# Designing a Helical Binder for a RelE/ParE-Family Protein

The surface at issue is a largely greasy patch with acidic residues at its edges. It belongs to a plasmid stabilization system protein of the RelE/ParE family from Capnocytophaga, and the sequence shown may be only one domain of it. The binder is an 87-residue helical miniprotein.

Target sequence: MEIIWSKGAIRSLNATLKYWIKHNKSDAYSKKLYKMVSDELSNLSEKIESKVLVPFFEPDKILIDKKYSIFYKVNWENNELLIVRFWDNRRNPANLKLKIKEL

Starting binder sequence: SYRRRMRRIVKRRVRRLYGGPLSKEMDSVVDDLIDVMNKVKDGELSPKEGLEELKKIAGKIKKLKNPKEKRIAEEIHKEAAELLEAQ

Co-folded model of the target and the binder:
Amino acid sequence: MEIIWSKGAIRSLNATLKYWIKHNKSDAYSKKLYKMVSDELSNLSEKIESKVLVPFFEPDKILIDKKYSIFYKVNWENNELLIVRFWDNRRNPANLKLKIKEL
Amino acid sequence: SYRRRMRRIVKRRVRRLYGGPLSKEMDSVVDDLIDVMNKVKDGELSPKEGLEELKKIAGKIKKLKNPKEKRIAEEIHKEAAELLEAQ
Repeated sequence: MEIIWSKGAIRSLNATLKYWIKHNKSDAYSKKLYKMVSDELSNLSEKIESKVLVPFFEPDKILIDKKYSIFYKVNWENNELLIVRFWDNRRNPANLKLKIKEL
Repeated sequence: SYRRRMRRIVKRRVRRLYGGPLSKEMDSVVDDLIDVMNKVKDGELSPKEGLEELKKIAGKIKKLKNPKEKRIAEEIHKEAAELLEAQ
């Protein structure tokens, strides 16, 4: 299925990748993190594609290396995986507002 | 309605993944599975009550004549049971 990043989610990912490049003075971890994100989203897409009843009880979050959460929703009519938010779990969860924007 | 939308989505996914038009008997099995899932989603059935309904549908699946449809129905039934057990 097609993976579509919201503008807010892609900005959050890019900010995290840039932070680690500056902090580490190297792109090594940011390359690894980007690959983990890409691999986990591909795995999620394949898992969702292989099932027929998952629309009833779909999870709306996955974890990356216990440090980040990816929040998503599925457009079942168009077979699209919308990435809604990329979240650093070290932030206070009470400040997390999950908003699903209509396309 | 929500239940009609879910039925349309699930039936399109079944046809896409397992191919071709379904026999009337197989189509009825898929409808029964969708109905259980809708009832559990809406709170009309608990997950445990949904699992009991799935046992009744398993008997109907055993009576399917087409071996390919029977195997597909068993796979969908297993998916339903796993989803309800996770609730």

On the target, the patch runs from I48 to F57, mixing helix and loop. V52, L53, V54, P55, F56 and F57 supply most of the hydrophobic surface, and W76 adds an aromatic ring. E49 and E77 bring negative charge, K51 is positive, and N79 is polar.

The binder covers this patch mainly with helices 1 and 4, helped by helix 2. In helix 1, M6, I9, V10 and V14 face the greasy residues, while R5, R8, R13 and R16 reach charged or polar partners. In helix 4, I76, E79 and L83 lie along V52, L53 and F57.

Structures and binding labels alike are computed, the labels resting on interface scores from predicted structures; nothing here was measured. Each round tested one or more substitutions on the incumbent, the best design so far.

## Round 1: R16S and Q87F

This round paired R16S, in helix 1, with Q87F, at the binder's C-terminal end. The double variant was predicted to bind worse, so the incumbent stayed. R16 had formed a salt bridge with the target's E49 and a hydrogen bond to N79; S16 held no steady contact. F87 still rested against F57, as Q87 had. Serine is short and uncharged, so the lost pairing with E49 probably mattered, though the round cannot separate the two substitutions.

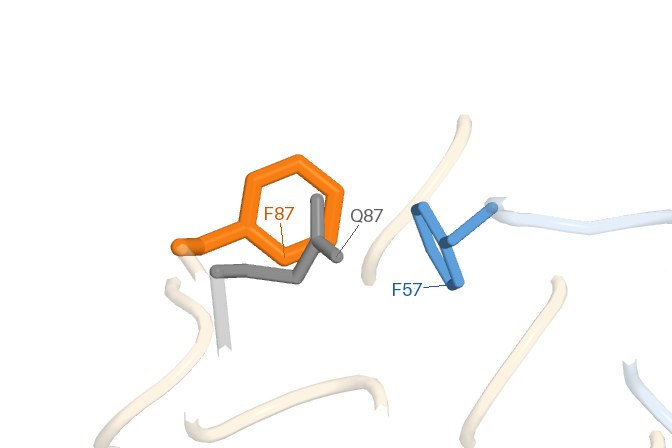
Close-up of Q87F, with the old side chain in gray, the new one in orange and target residue F57 in blue. These views use one predicted model apiece and draw its polar contacts as dashes; the text goes by what most predictions agree on, which may be fewer bonds.

## Round 2: K62E

K62E reversed a charge in helix 3. By the model, the variant was about as likely to bind as the incumbent, which was retained. Neither K62 nor E62 had a steady target contact. Elsewhere, the binder's L17 gained packing against V52, without a clear predicted benefit. The likeliest reading is that this position lies too far from the target for its charge to count for much.

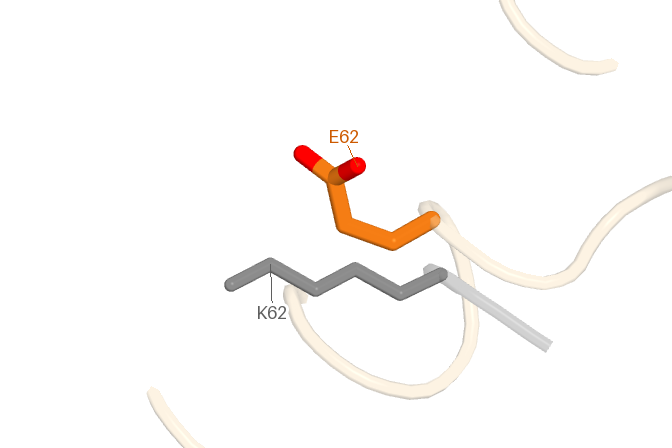
Close-up of K62E, where no target residue is close enough to be drawn.

## Round 3: K48E

K48E made the same kind of charge reversal, also in helix 3. It ranked level with the incumbent and was not carried forward. The side chain had no steady target contact before or after, which fits the absence of a clear predicted effect.

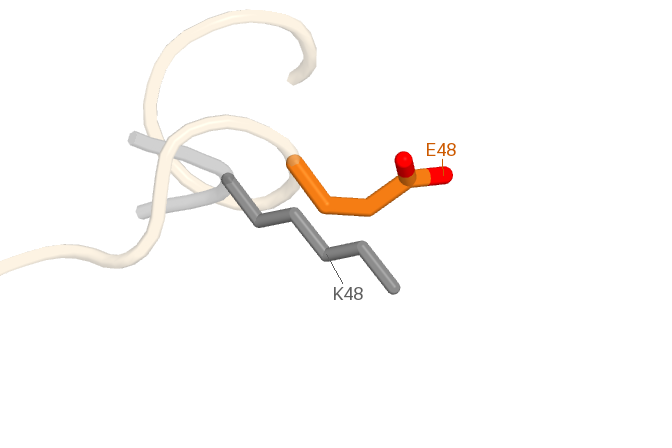
Close-up of K48E, where no target residue is close enough to be drawn.

## Round 4: R13A, I76N and E82D

Three substitutions came together here: R13A in helix 1, and I76N and E82D in helix 4. The predicted effect was negative, and the incumbent remained in place. R13 had hydrogen-bonded to the backbone of I48 and K51 while lying against V52 and W76; A13 kept only V52. N76 merely grazed V52 and L53, where I76 had packed firmly. E82 had brushed K51, and D82 did not reach it. Alanine cannot replace arginine's polar contacts, and asparagine is a poor match for a greasy surface, so either could have contributed; the shares are unknown.

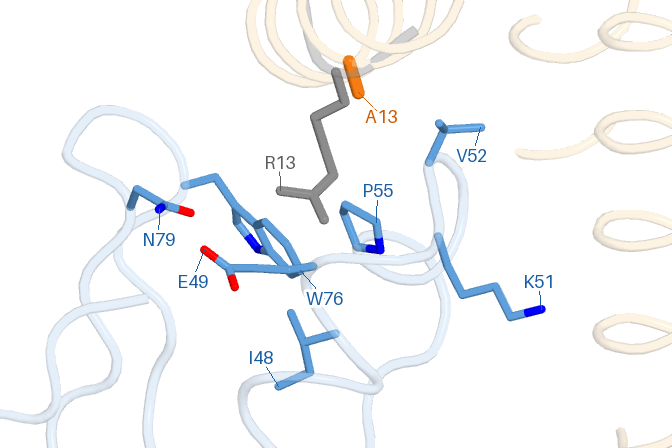
Close-up of R13A, with target residues I48, E49, K51, V52, P55, W76 and N79.

## Round 5: M6L

M6L exchanged one hydrophobic side chain for another in helix 1. It was predicted to bind about equally well, leaving the incumbent unchanged. L6 covered P55 and F56 just as M6 had. Around it, L17 gained V52, while R8 lost its salt bridge with E77. Similar greasy character at position 6 probably explains the near-tie.

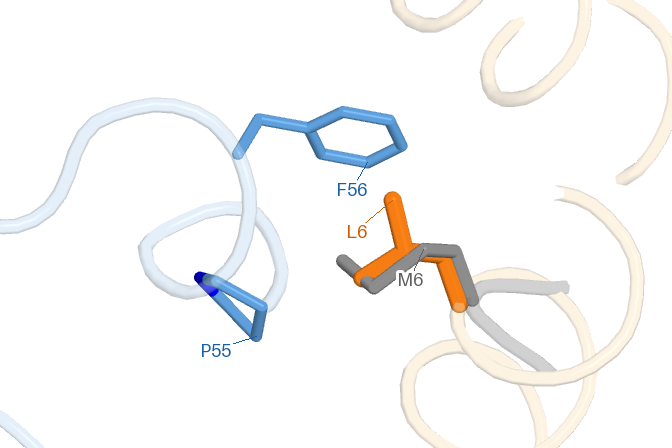
Close-up of M6L, with target residues P55 and F56.

## Round 6: Y2R

Y2R placed an arginine near the start of helix 1. The variant ranked higher and became the new incumbent. The contacts do not explain why: neither Y2 nor R2 steadily touched the target, and the R8 salt bridge with E77 was lost. The predicted gain is best recorded without a mechanism.

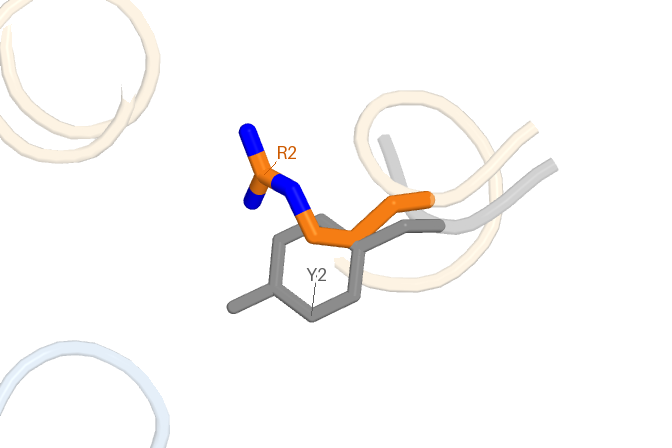
Close-up of Y2R, where no target residue is close enough to be drawn.

## Round 7: E79Q and L83I

With R2 now in place, this round changed two helix 4 residues, E79Q and L83I. Together they were predicted to weaken binding, and the incumbent was kept. E79 had hydrogen-bonded to the backbone of V52, L53 and V54 and packed against K51, V52 and L53. Q79 lost the bond to V54 and the packing on V52. I83 still met L53 and F57.

R12 gained a salt bridge with E77, but V10 let go of L53, L17 of S50 and M37 of F57. Glutamine lacks glutamate's negative charge, which may matter beside K51, yet the pair leaves the cause unresolved.

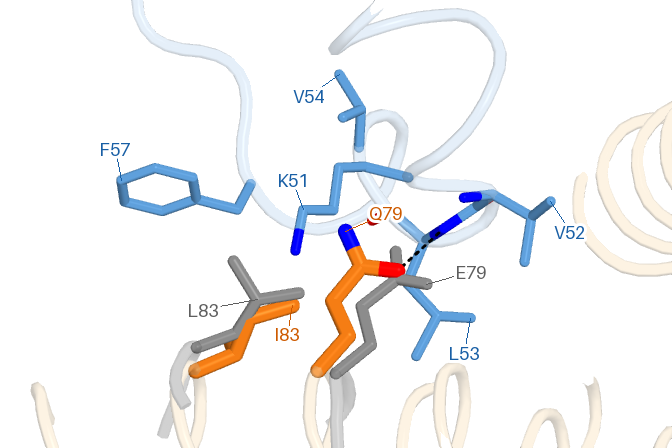
Close-up of E79Q and L83I, with target residues K51, V52, L53, V54 and F57.

## Round 8: R13Y and E79W

R13Y and E79W put large aromatic side chains into helices 1 and 4. This variant was much less likely to bind, by the model, and was set aside. The prediction did not settle on a trustworthy placement, so its new contacts cannot be read. In the incumbent, R13 and E79 both hydrogen-bonded to the target's backbone. Replacing two charged side chains with bulky rings plausibly disrupted that arrangement, but which one did more is unknown.

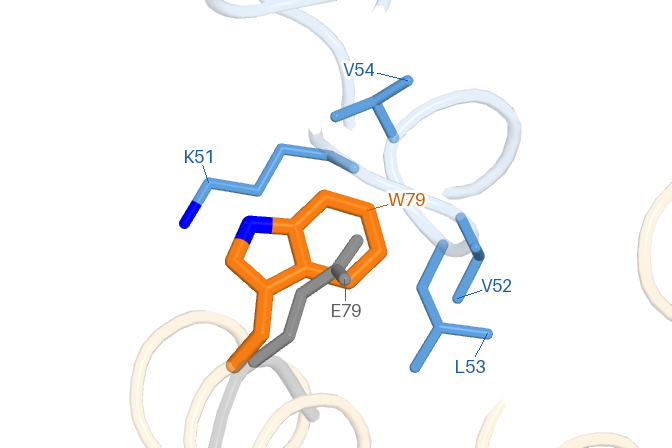
Close-up of E79W laid onto the earlier design's pose, with target residues K51, V52, L53 and V54.

## Round 9: I76M

I76M was a single change between hydrophobic residues in helix 4. It was predicted to bind worse, and the incumbent held its place. I76 had covered both V52 and L53; M76 kept only V52. Meanwhile L17 moved from S50 to V52. Greasiness alone therefore seems insufficient here, and methionine's longer, more flexible chain may suit the spot less well.

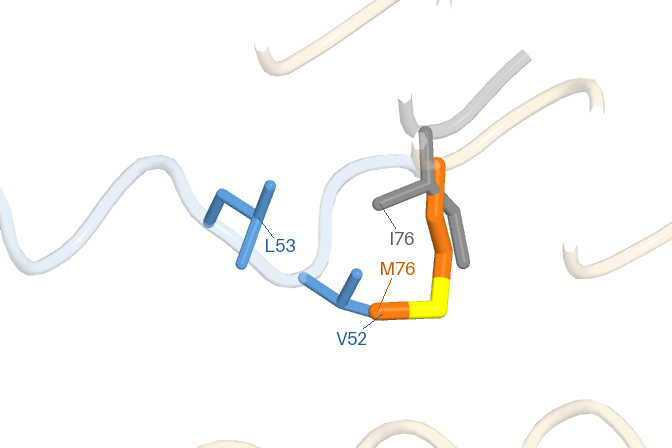
Close-up of I76M, with target residues V52 and L53.

## Round 10: R13H

R13H tested position 13 by itself. The variant ranked lower, so arginine remained in the incumbent. H13 still lay against V52 and W76 but lost the packing on P55 and the hydrogen bonds to the backbone of I48 and K51. L17 also lost S50. Histidine is shorter than arginine and often uncharged, which probably explains the missing polar contacts.

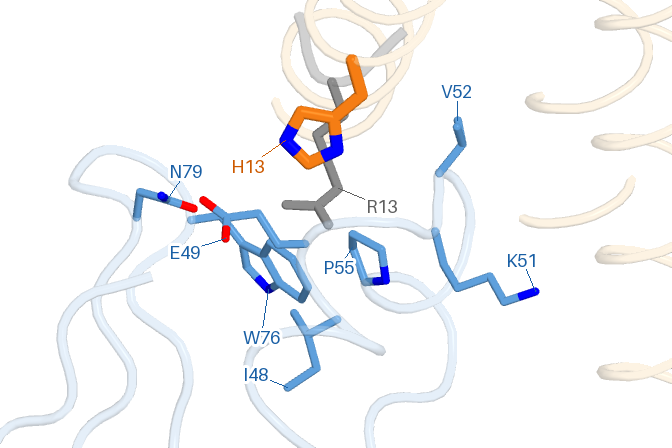
Close-up of R13H, with target residues I48, E49, K51, V52, P55, W76 and N79.

## Round 11: M6I, K39D and K48E

This round combined M6I in helix 1, K39D in helix 2 and K48E in helix 3. The set was predicted to strengthen binding, and all three substitutions entered the new incumbent. I6 kept P55 and F56 and added W76. R13 gained a salt bridge with E49 and a hydrogen bond to its backbone, though it gave up packing on W76. V10 gained P55, while L17 lost S50 and M37 lost F57.

Neither D39 nor E48 steadily touched the target, and K48E alone had made no clear difference in the original design. The broader greasy contact of I6 may have helped, but the credit remains shared.

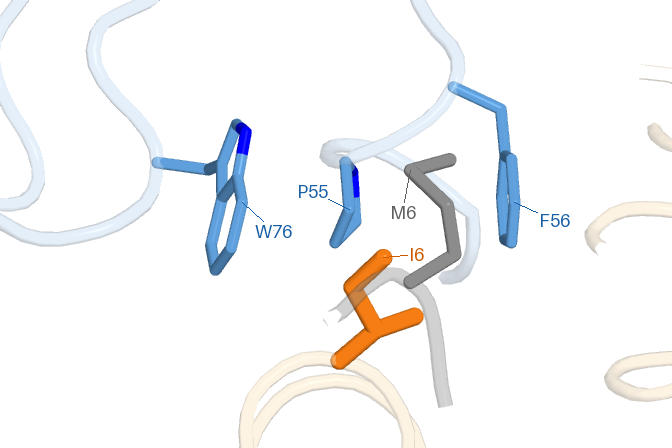
Close-up of M6I, with target residues P55, F56 and W76.

## Round 12: I76Y

I76Y introduced an aromatic ring in helix 4. The predicted effect was strongly negative, and the incumbent kept its isoleucine. Y76 still met V52 but lost L53. The disturbance spread: I6 lost P55, and V10 lost both L53 and P55. New contacts from V10 and I34 to F56, and from R13 to W76, did not compensate in the prediction. Tyrosine's size and polar hydroxyl are the likely problem.

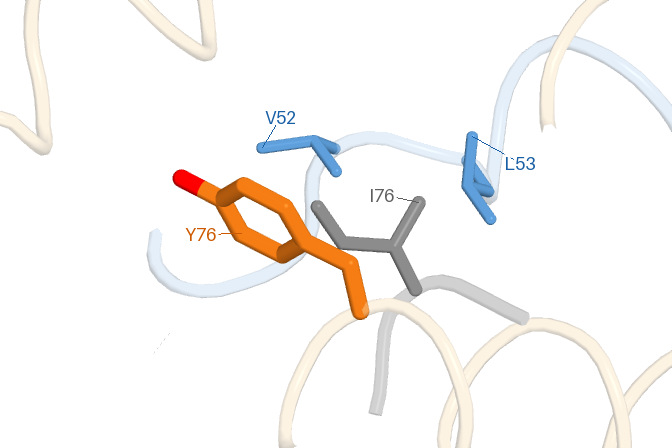
Close-up of I76Y, with target residues V52 and L53.

## Round 13: K24P

K24P placed a proline in helix 2. Alone, it was predicted to bind worse and was not adopted. Neither K24 nor P24 had a steady target contact, so the interface offers no explanation.

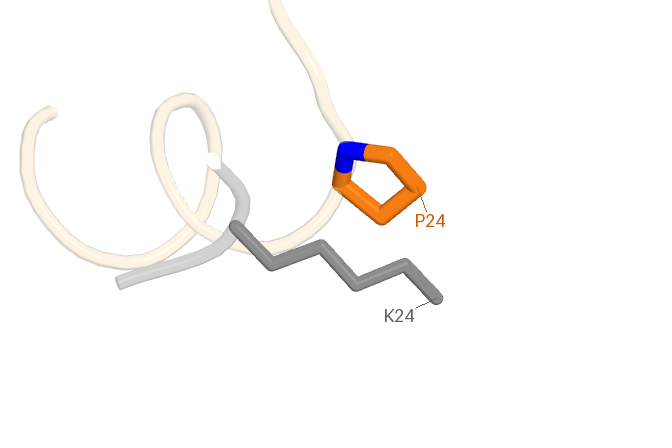
Close-up of K24P, where no target residue is close enough to be drawn.

## Round 14: R5P, L17E and L83N

R5P and L17E altered helix 1, while L83N altered helix 4. The triple variant ranked far lower, and the incumbent was untouched. P5 only skimmed E77, where R5 had made a salt bridge. L17's light contact with S50 and V52 disappeared in E17. N83 traded packing on L53 and F57 for a hydrogen bond to the backbone of F56. Losing a charge pair and greasy contact together plausibly hurt, but no single substitution can be blamed.

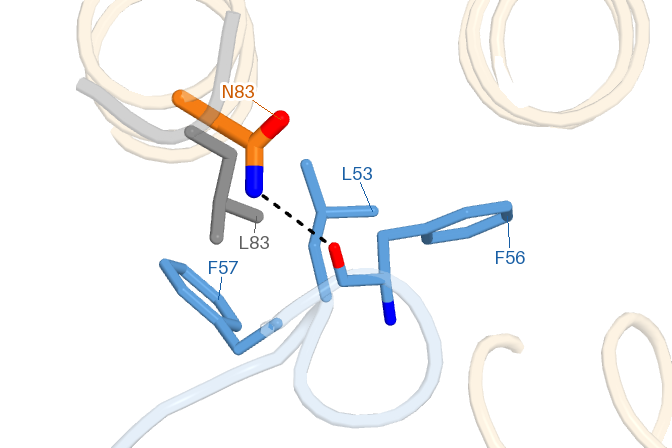
Close-up of L83N, with target residues L53, F56 and F57.

## Round 15: I6L, V10I and H77N

I6L and V10I reshuffled hydrophobic side chains in helix 1, and H77N changed a helix 4 residue without steady target contact. The combination was predicted to bind far worse, so none of it was retained. L6 lost W76. I10 kept V52, L53 and P55 and even gained F56. N77, like H77, made no steady contact.

R13 lost its salt bridge with E49, the hydrogen bond to that residue's backbone and its packing on V54. It gained a hydrogen bond to the backbone of V52, plus packing on P55 and W76. The lost charge pairing may have contributed, but the contacts do not fully account for so large a drop.

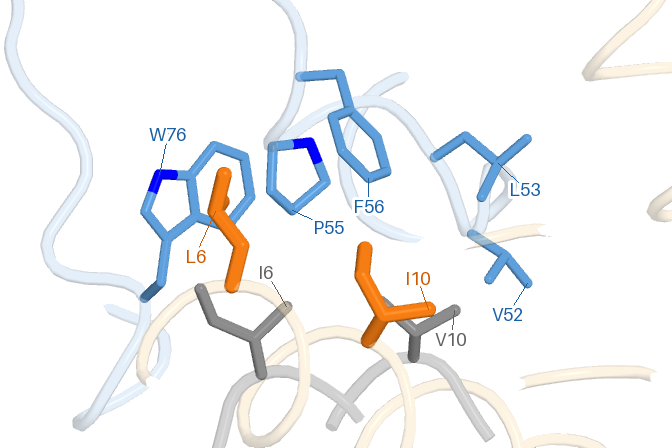
Close-up of V10I and I6L, with target residues V52, L53, P55, F56 and W76.

## Round 16: V10T and R16K

V10T and R16K both fell in helix 1. By the model, this pair was much less likely to bind, and the incumbent stood. T10 only grazed V52 and L53 and lost P55. K16 lost both the salt bridge with E49 and the hydrogen bond to its backbone; R13's salt bridge with E49 went too. R8 regained its pairing with E77.

Threonine is more polar than valine, which suits this greasy surface less well. Lysine keeps the positive charge of arginine, so charge alone evidently did not preserve the contact. The two effects cannot be divided.

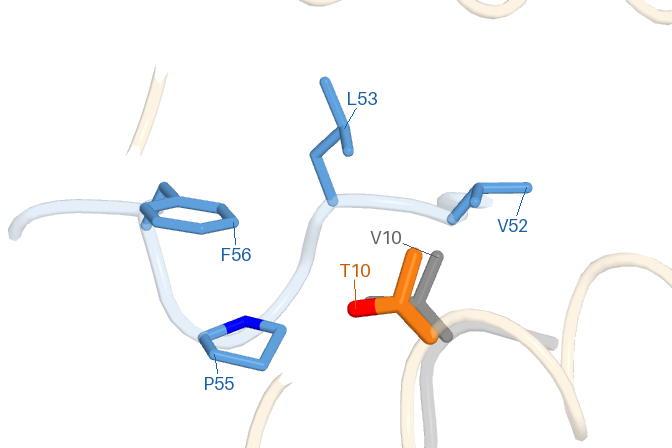
Close-up of V10T, with target residues V52, L53, P55 and F56.

## Round 17: K24P and I76V

K24P returned, now joined by I76V in helix 4. The pair ranked higher, and both substitutions were carried into a new incumbent. V76 kept the packing of I76 on V52 and L53, while P24 still had no steady contact. Since K24P alone had been predicted to weaken binding in the same incumbent, the gain depended on adding I76V. Valine is greasy and compact, which plausibly suits this spot, but I76V was not tested alone.

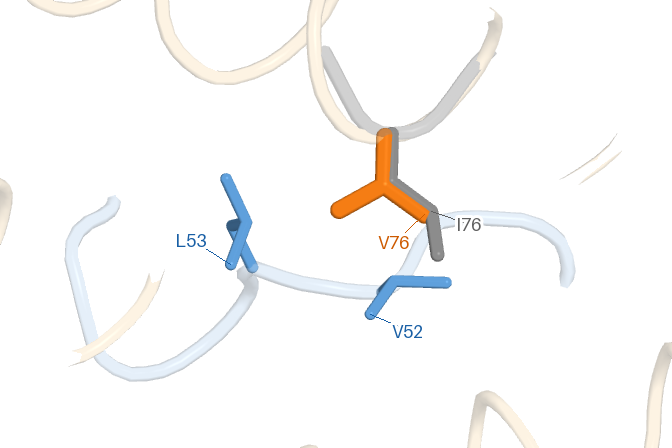
Close-up of I76V, with target residues V52 and L53.

## Round 18: R2Q, V76R and A80Q

This round joined R2Q in helix 1 with V76R and A80Q in helix 4. The variant was predicted to bind far worse, and the incumbent was kept. The model gave no dependable placement, so the new contacts are unreadable. Beforehand, V76 had packed on V52 and L53, A80 had lightly touched L53, and R2 had made no steady contact. Putting a charged arginine against the greasy pair is a plausible cause, though three changes came at once.

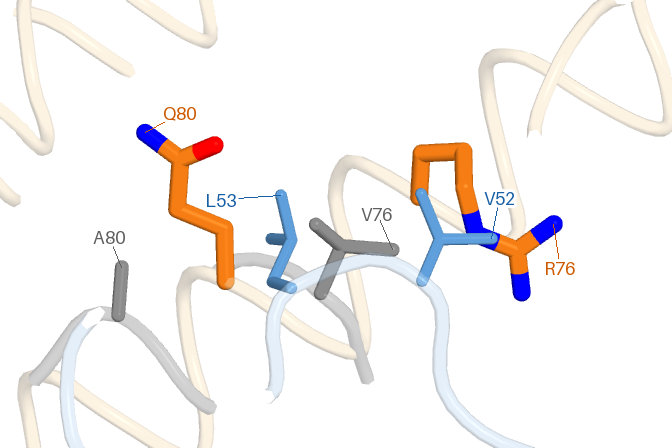
Close-up of V76R and A80Q, with target residues V52 and L53.

## The final design

The best design overall was the incumbent from Round 17, carrying Y2R, M6I, K24P, K39D, K48E and I76V. It was predicted to bind far better than the starting design.

Final binder sequence: SRRRRIRRIVKRRVRRLYGGPLSPEMDSVVDDLIDVMNDVKDGELSPEEGLEELKKIAGKIKKLKNPKEKRIAEEVHKEAAELLEAQ

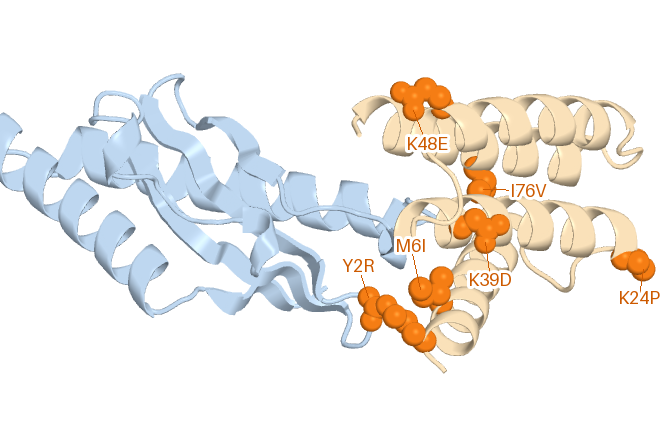
The whole final complex, with the target in pale blue, the binder in pale orange and the side chains that differ from the start as orange spheres.

## What this target wants from a binder

The predictions favor a greasy core with well-placed charges around it. At position 76, a compact, branched hydrophobic side chain is favored against V52 and L53: methionine and tyrosine each ranked lower alone, and asparagine and arginine appeared only in losing combinations. Valine at position 10 and leucine at position 83 also sit on the greasy surface. Their replacements ranked lower, but always alongside other changes. Position 6 accepts hydrophobic residues, with isoleucine present in the best design.

Arginine is the favored choice at position 13, where it reaches E49 and the backbone around it. Histidine alone ranked lower, and alanine and tyrosine did so in combinations. Arginine at 16 pairs with E49, and arginine at 5 with E77; the evidence for keeping them is suggestive, since each was changed only in company. The same caution applies to glutamate at 79, which hydrogen-bonds to the backbone of V52 and L53.

What the predictions disfavor is polarity or bulk at 76 and loss of arginine at 13. Away from the interface, charge reversals at 48 and 62 made no clear difference alone, yet Y2R was predicted to help and K24P changed its effect with its partner. Such positions are best tested rather than reasoned from contacts.